# Covering a helix and a strand: a minibinder against a staphylococcal Gam family protein

The surface at issue is mixed. One long helix offers greasy side chains flanked by positive charge, an exposed strand offers its open backbone edge, and a second helix with the chain's tail forms another greasy patch. It belongs to the host-nuclease inhibitor Gam family protein of *Staphylococcus aureus*, and the sequence shown may be one domain of it. The binder is a 69-residue minibinder.

Target sequence: MNDLQERELETFEQDDRFKVTDLDSANWAFKKLDAITTKENEINELANKEIERINEWKDKEVEKLQSGKEYLQSLVIEYFRIQKEQDSKFKLNTPYGKVTARKGSKVIQVSNEQEVIKQLEQRGFDNYVK

Starting binder sequence: QRHAVFPEKKPAELLAFLYILKYNYGLVKFDGDDDEDVDNLGDDDDTYIFIFLYLPDGIQVYAFPANSQ

A model of the two together, with the target as the first chain:
């Protein structure tokens, strides 16, 4: 709620001398309502554009970070793989993260099938839902 | 009556996603998965090795061909 809306509301609420008593006053009231609606739409459109610009900025900034994040992750993975080739018992554990490796299991149990189906569909794995 | 149906030989990207569901959401369990980061690599039958990055914002899973030198 801001000054523009307050001004329109003040015009609407301010004067009890205006009453709707005939078609002419009713018509004037409808014109006023139309003006109020138009202002509401203008305010909403402006706000939505600003929100969109902020979201676009946020998305671009996060995307820049994603590139650097993926690069660093690839470097850590490469280091881990090289060390694992030289020492099959190599462990990479730090205060900020760790890396482990395992071979894939062939047997899977689904704990909550309906939620798994939802996740599969959201990820685009619809071909695994029958 | 819908079901999740997985092939016996799972594509690497599917299996990586299933590991994400296990570790981040607890929705899936793997047989013999006692969550050891042991050196059980190098078995002849495995076609992919999965690398797990444990980061503050969650687990990332990557698949690599076994013995890819």

Structures and outcomes here are all computed; nothing has been measured in the laboratory. Edits are tried on the best design so far, the baseline, and a variant replaces it only when predicted to bind better.

In the starting model, the binder's N-terminal arm lies by target Glu113, Leu120 and Tyr128. Its first helix meets Phe125 and Arg102, its second strand pairs with target residues 98 to 102, and an acidic loop faces target lysines.

## Second strand, N-terminal arm and acidic loop

Scored in the model: L41Q, I51E and S68T. Predicted verdict: loss. The baseline stays. Binder Ile51, on the second strand, packs against target Ile77, Phe80 and Arg81, while Leu41, in the acidic loop, leans on Lys84. Ser68, near the C-terminus, only grazes Arg81. The variant's interface cannot be placed with confidence. An acidic side chain probably suits the greasy Ile77 and Phe80 poorly, but the three edits are not separated.

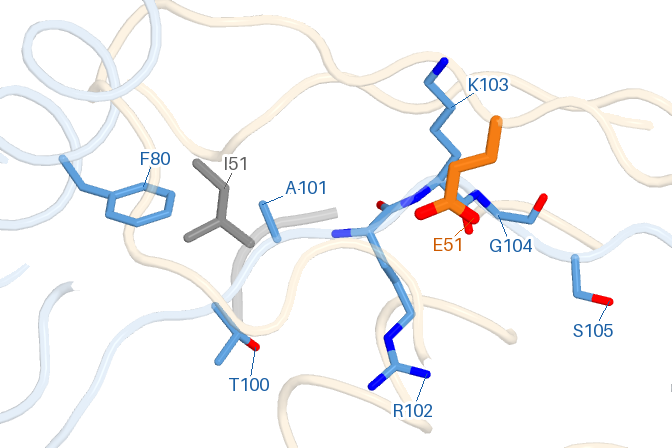
Binder edit I51E near target Phe80 and Arg102, laid onto the earlier design's pose, with the old side chain gray, the new one orange and target residues blue. Each close-up shows one of several predicted models, with close polar atoms joined by dashes; the text goes by what most predictions agree on, which may be fewer bonds.

H3E likely makes the binder, relative to the baseline, a tighter binder, so the prediction moves the baseline to Glu3. In the N-terminal arm, His3 hydrogen-bonds to target Glu113 and packs on it. Glu3 gives that up and sits near a like charge, keeping only the backbone pairing with Lys130. The local contacts do not explain the gain. Small shifts occur elsewhere, such as Leu27 now packing on target Val116.

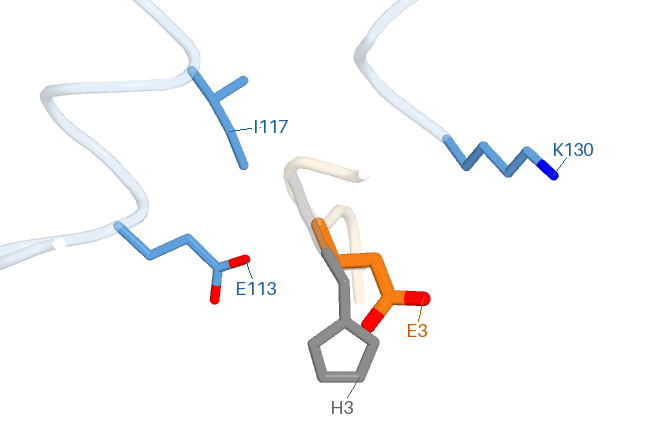
Binder edit H3E beside target Glu113, Ile117 and Lys130.

The K29Q, D37I, L41D variant binds the target worse, probably, and this predicted loss leaves the baseline alone. In the loop, Asp37 forms a salt bridge with target Lys91; Ile37 merely brushes Ala101. Leu41 packs on Lys84 and Ala101, whereas Asp41 has only slight contact with Lys103. On the first strand, Gln29 keeps the backbone pairing with Gln109 but loses Ile108. A likely factor is that uncharged Ile cannot answer Lys91, though no edit is isolated.

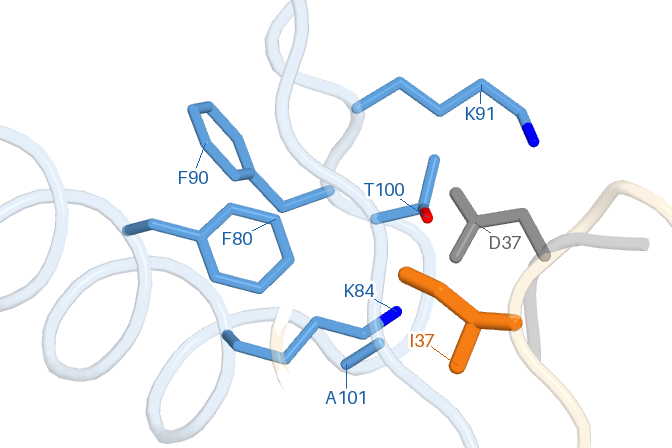
Binder edit D37I near target Lys91, Thr100 and Ala101.

Scored in the model: R2M and E3D. Predicted verdict: a large loss. The baseline stays. Arg2, near the start of the arm, forms a salt bridge with target Glu121 and packs on Ile117 and Lys130. Glu3 contributes backbone pairing with Lys130. Neither new residue has a trustworthy placement, so the contacts cannot say which edit does the damage, or how.

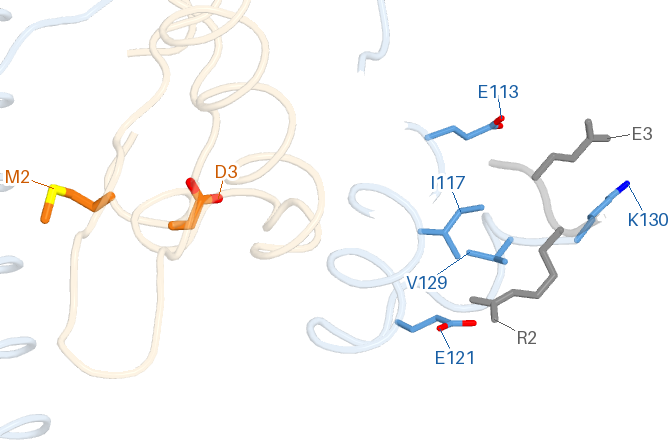
Binder edits R2M and E3D near target Glu113, Glu121 and Lys130, laid onto the earlier design's pose.

## First helix, strand edge and greasy patch

E13K with L14A likely makes the binder, relative to the baseline, a much looser binder; the predicted loss is large and the baseline stands. Both residues open the first helix. Glu13 forms a salt bridge with target Arg123 and packs on Phe125, and Leu14 packs on Phe125 and Tyr128. The model settles on no reliable position for Lys13 or Ala14. Plausibly, a positive charge near Arg123 and a smaller side chain beside two aromatic rings both hurt, but their shares are unknown.

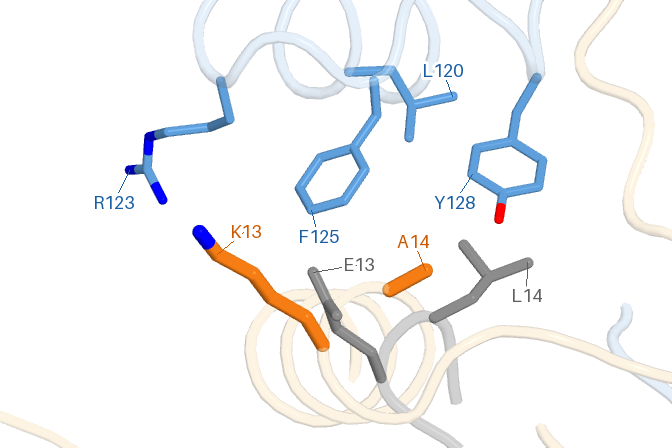
Binder edits L14A and E13K near target Arg123, Phe125 and Tyr128.

The L53Q, Y54F, Q60R variant binds the target far better, probably, and on that prediction becomes the baseline. At the end of the second strand, Tyr54 pairs with the backbone of target Lys98 and packs on Lys98 and Thr100. Phe54 pairs with Tyr96 instead and packs on Tyr96, Gly97 and Lys98, so the pairing has slid along the target strand. Leu53 gives up its packing on Gln73, and Gln53 touches Tyr96 and Gly97 only lightly. Residue 60, on the third strand, has little contact either way. The gain belongs to the trio; the contacts do not divide it.

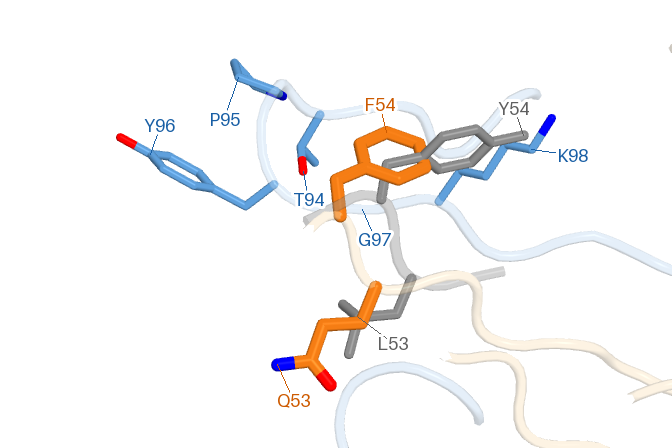
Binder edits Y54F and L53Q near target Tyr96, Gly97 and Lys98, with the old binder laid onto the new pose.

Scored in the model: F6K. Predicted verdict: loss. The baseline is unchanged. Phe6, in the arm, packs against target Ile108, Leu120 and Tyr128. Lys6 leaves all three and lies against Lys130. Nearby, Arg2 also loses its packing on Ile117 and its salt bridge with Glu121. This edit stands alone, and the likely reason is simple: a charged chain is a poor substitute for an aromatic ring in a greasy patch.

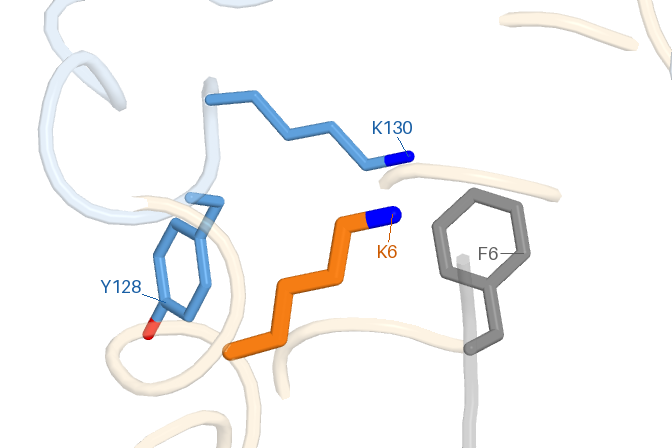
Binder edit F6K near target Tyr128 and Lys130, with the old binder laid onto the new pose.

I20E with T47I likely makes the binder, relative to the baseline, a tighter binder, and the predicted gain carries both edits forward. Residue 20, on the first helix, has no lasting contact with the target before or after. Thr47, on the second strand, hydrogen-bonds to target Lys103; Ile47 loses that and only skims Ala101 and Arg102. Elsewhere, Tyr19 gains packing on Arg102, and the backbones of Gly26 and Leu27 gain hydrogen bonds to Ser111, while two acidic-loop salt bridges disappear. This mixed picture does not explain the gain.

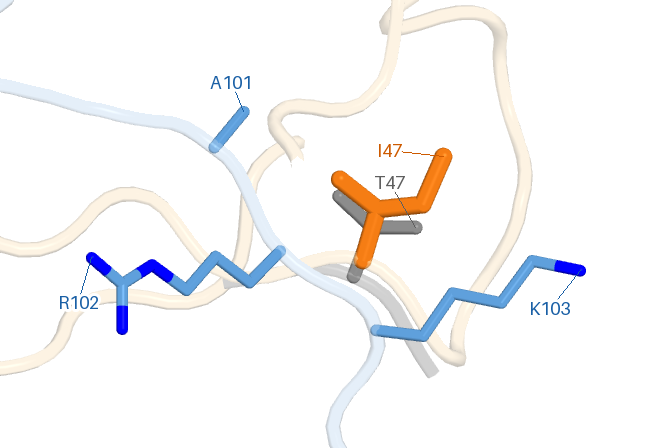
Binder edit T47I near target Ala101, Arg102 and Lys103.

## Arm, turn and helix face

The R2K, L27N, E36Q variant binds the target about equally, probably; with no predicted gain, the baseline stays. Lys2 keeps Arg2's packing on target Ile117 and Val129 and its salt bridge with Glu121, as a shared positive charge would suggest. In the turn after the first helix, Asn27 loses Leu27's packing on Glu115 but gains a hydrogen bond to Gln119. Its backbone bonds to Ser111 remain. Residue 36, in the acidic loop, makes only marginal contact either way.

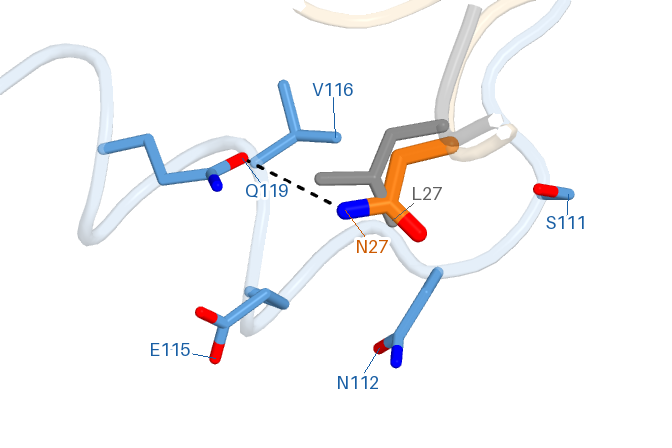
Binder edit L27N near target Ser111, Glu115, Val116 and Gln119.

Scored in the model: E3H and F54Y. Predicted verdict: neutral. The baseline stays. His3 recovers the hydrogen bond and packing with target Glu113 while keeping the backbone pairing with Lys130. On the strand, Tyr54 still pairs with Tyr96 and packs on Tyr96 and Gly97, exchanging Lys98 for Pro95. The preserved aromatic ring may be why residue 54 takes the change easily.

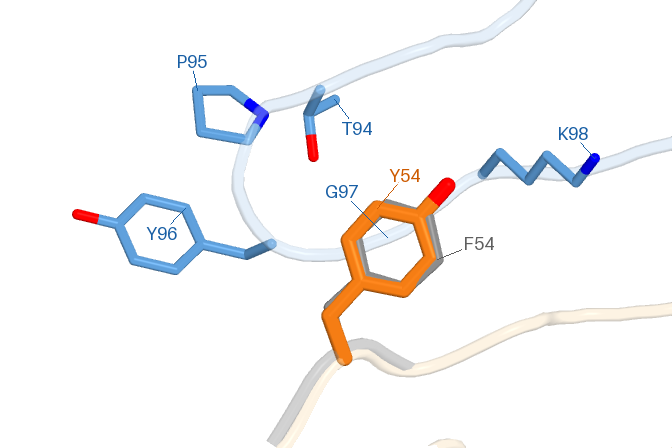
Binder edit F54Y near target Pro95, Tyr96, Gly97 and Lys98.

L21Q likely makes the binder, relative to the baseline, neither tighter nor looser, so the prediction gives no reason to move the baseline. Leu21 sits on the first helix and packs on target Gln119, and Gln21 does the same. Being similar in size, the two side chains can probably fill the same space, and a polar neighbor does not demand a greasy partner.

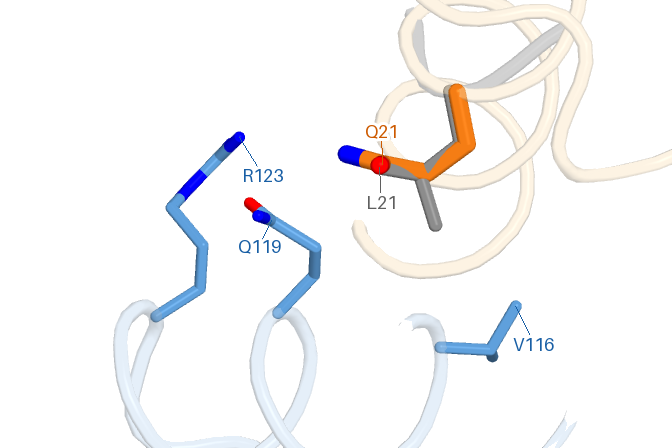
Binder edit L21Q near target Val116, Gln119 and Arg123.

## Acidic loop and the outer positions

The D35Q variant binds the target about equally, probably, and the baseline stands on that prediction. Asp35, in the acidic loop, forms a salt bridge with target Arg102. Gln35 has no charge to offer but packs on the same arginine. Since this edit is alone, it suggests that this salt bridge is dispensable, perhaps because the replacement contact makes up for it.

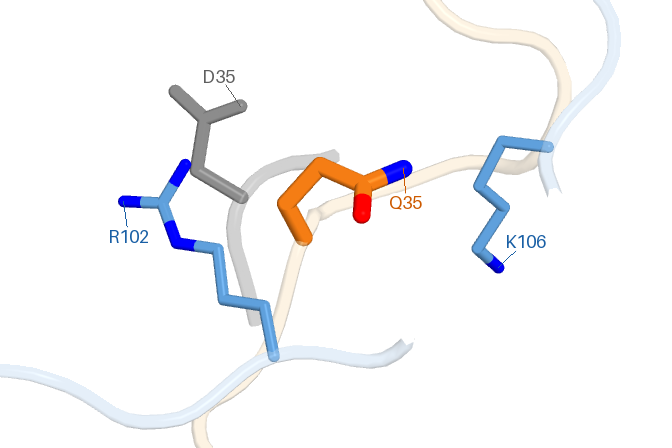
Binder edit D35Q near target Arg102 and Lys106.

Scored in the model: D31F, E36D and Y62D. Predicted verdict: neutral. The baseline remains. Residue 31, just after the first strand, pairs through its backbone with target Val107, which may be why Phe31 is tolerated; it keeps that pairing and adds packing on Gln109. Asp36 makes the same marginal contacts as Glu36. On the third strand, Tyr62 packs on Lys69, whereas Asp62 hydrogen-bonds to Gln73.

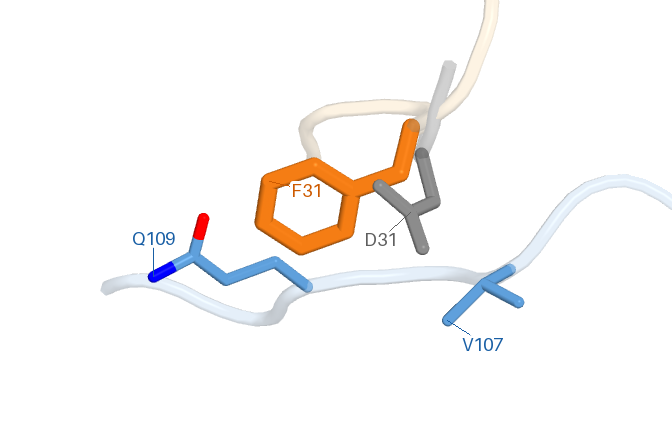
Binder edit D31F near target Val107 and Gln109.

K10Y with Y23G likely makes the binder, relative to the baseline, neither tighter nor looser, and the prediction leaves the baseline in place. Just before the first helix, Lys10 hydrogen-bonds to the backbone of target Lys106 and packs on Ile108. Tyr10 does both and also packs on Lys106. On the helix, Tyr23 hydrogen-bonds to Arg102, while Gly23, with no side chain to reach out, loses the contact. New contacts from Tyr19 to Lys106 may offset that.

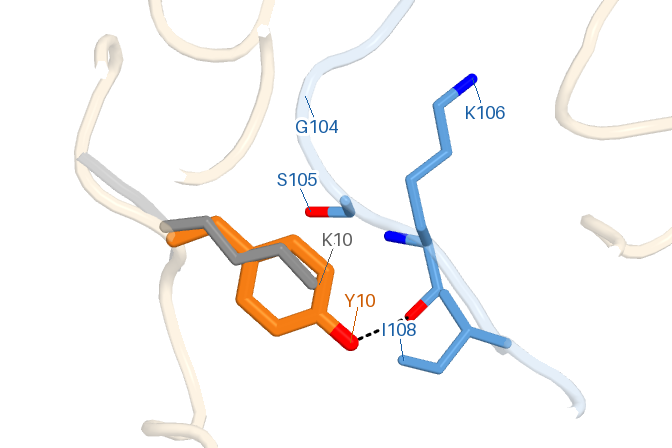
Binder edit K10Y near target Gly104, Lys106 and Ile108.

The R2N, Y48F, F52L variant binds the target about equally, probably; the predicted tie keeps the baseline. Asn2 holds on to target Val129 but loses Ile117 and the salt bridge with Glu121. On the second strand, Phe48 repeats Tyr48's pairing with Arg102 and packing on Gly104, so the lost hydroxyl seems unimportant. Leu52 keeps its pairing with Lys98 and packing on it, but no longer covers Thr100 or Arg102.

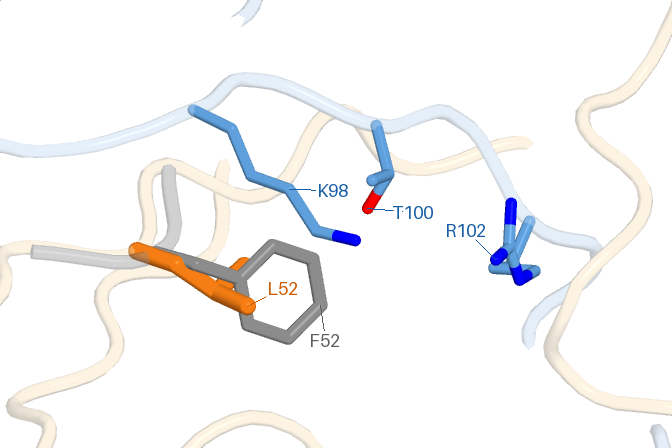
Binder edit F52L near target Lys98, Thr100 and Arg102.

Scored in the model: Y23R, L41M and F54Y. Predicted verdict: neutral. The baseline stays. Arg23 loses the hydrogen bond to target Arg102 and lies near the like charge of Lys98. Met41 keeps Leu41's packing on Arg81 and Lys84 and adds Phe80 and Ala101, as a long, greasy chain plausibly can. Tyr54 again keeps its pairing with Tyr96.

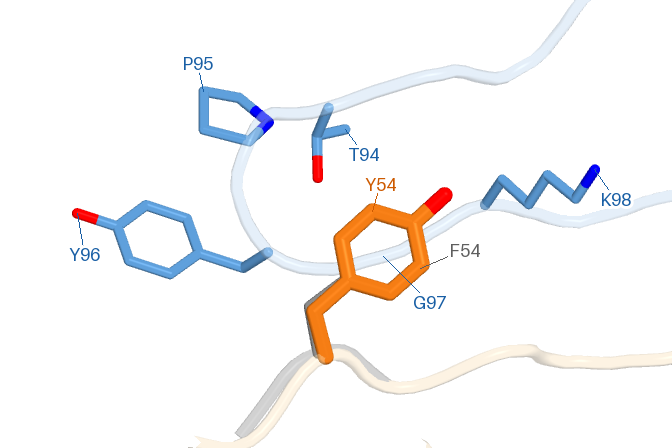
Binder edit F54Y near target Pro95, Tyr96 and Gly97.

F52I with Y62F likely makes the binder, relative to the baseline, neither tighter nor looser, so by prediction the baseline holds. Ile52 retains pairing and packing with target Lys98 but gives up Thr100 and Arg102. Phe62 only touches Lys69 and Gln73 in passing, where Tyr62 packs on Lys69. Asp37 gains a salt bridge with Arg102 and loses one with Lys91, a trade that may help balance the result.

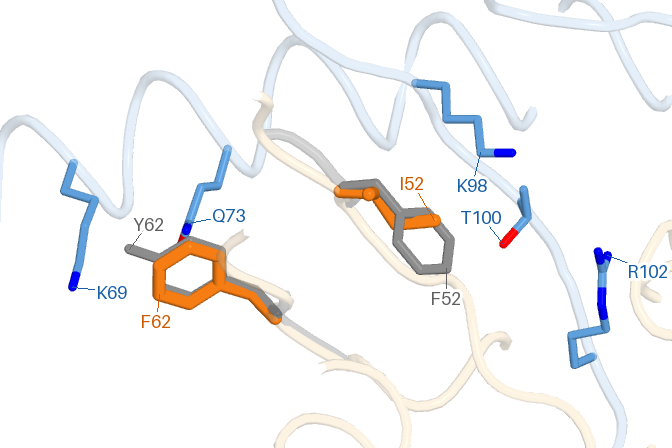
Binder edits F52I and Y62F near target Lys69, Gln73, Lys98 and Arg102.

## The design that stands

The best design carries H3E, L53Q, Y54F, Q60R, I20E and T47I. It is predicted to bind far better than the starting design, with a confidently modelled interface.

Final binder sequence: QREAVFPEKKPAELLAFLYELKYNYGLVKFDGDDDEDVDNLGDDDDIYIFIFQFLPDGIRVYAFPANSQ

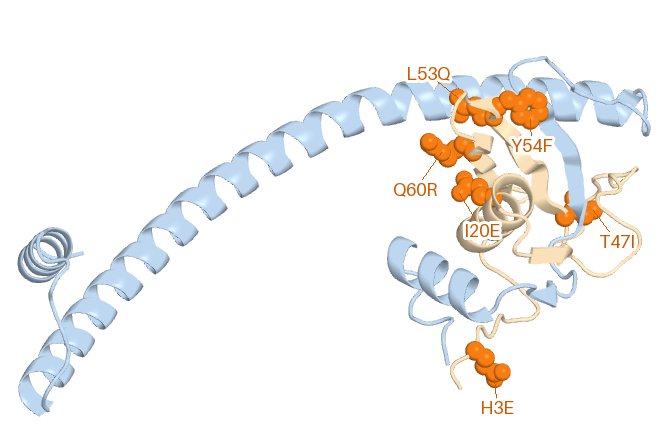
The whole final complex, with the target pale blue, the binder pale orange and the side chains that differ from the start shown as orange spheres.

## What this target wants from a binder

The clearest lesson is at position 6. The predictions favor an aromatic side chain against target Ile108, Leu120 and Tyr128, and disfavor lysine there. Nearby, an acid at 13 facing Arg123 and a greasy residue at 14 against Phe125 and Tyr128 look valuable, though they were only changed together. Position 3 accepts Glu or His. Position 2 accepts Arg, Lys or Asn, so its salt bridge with Glu121 does not look essential; the large loss with Met came alongside a change at 3 and remains unexplained.

Along the second strand, backbone pairing with target residues 96 to 102 runs through the final model. Position 54 works with either Phe or Tyr in that register, and 52 accepts Phe, Leu or Ile. Greasy residues at 49 and 51 cover Ile77 and its neighbors. An acid at 51 is best avoided, with the caution that it was tested in company and before the pairing slid.

In the acidic loop, position 41 seems to prefer Leu or Met over Gln or Asp, and Asp37 is worth keeping near Lys91, but both hints come from combined edits. Asp35 can become Gln. Positions 10, 21, 23, 27, 31 and 62 tolerate the changes tried, leaving room to adjust other properties. Overall, the predictions favor filling the greasy patches, keeping the strand paired, and not placing charge where the target offers only greasy surface.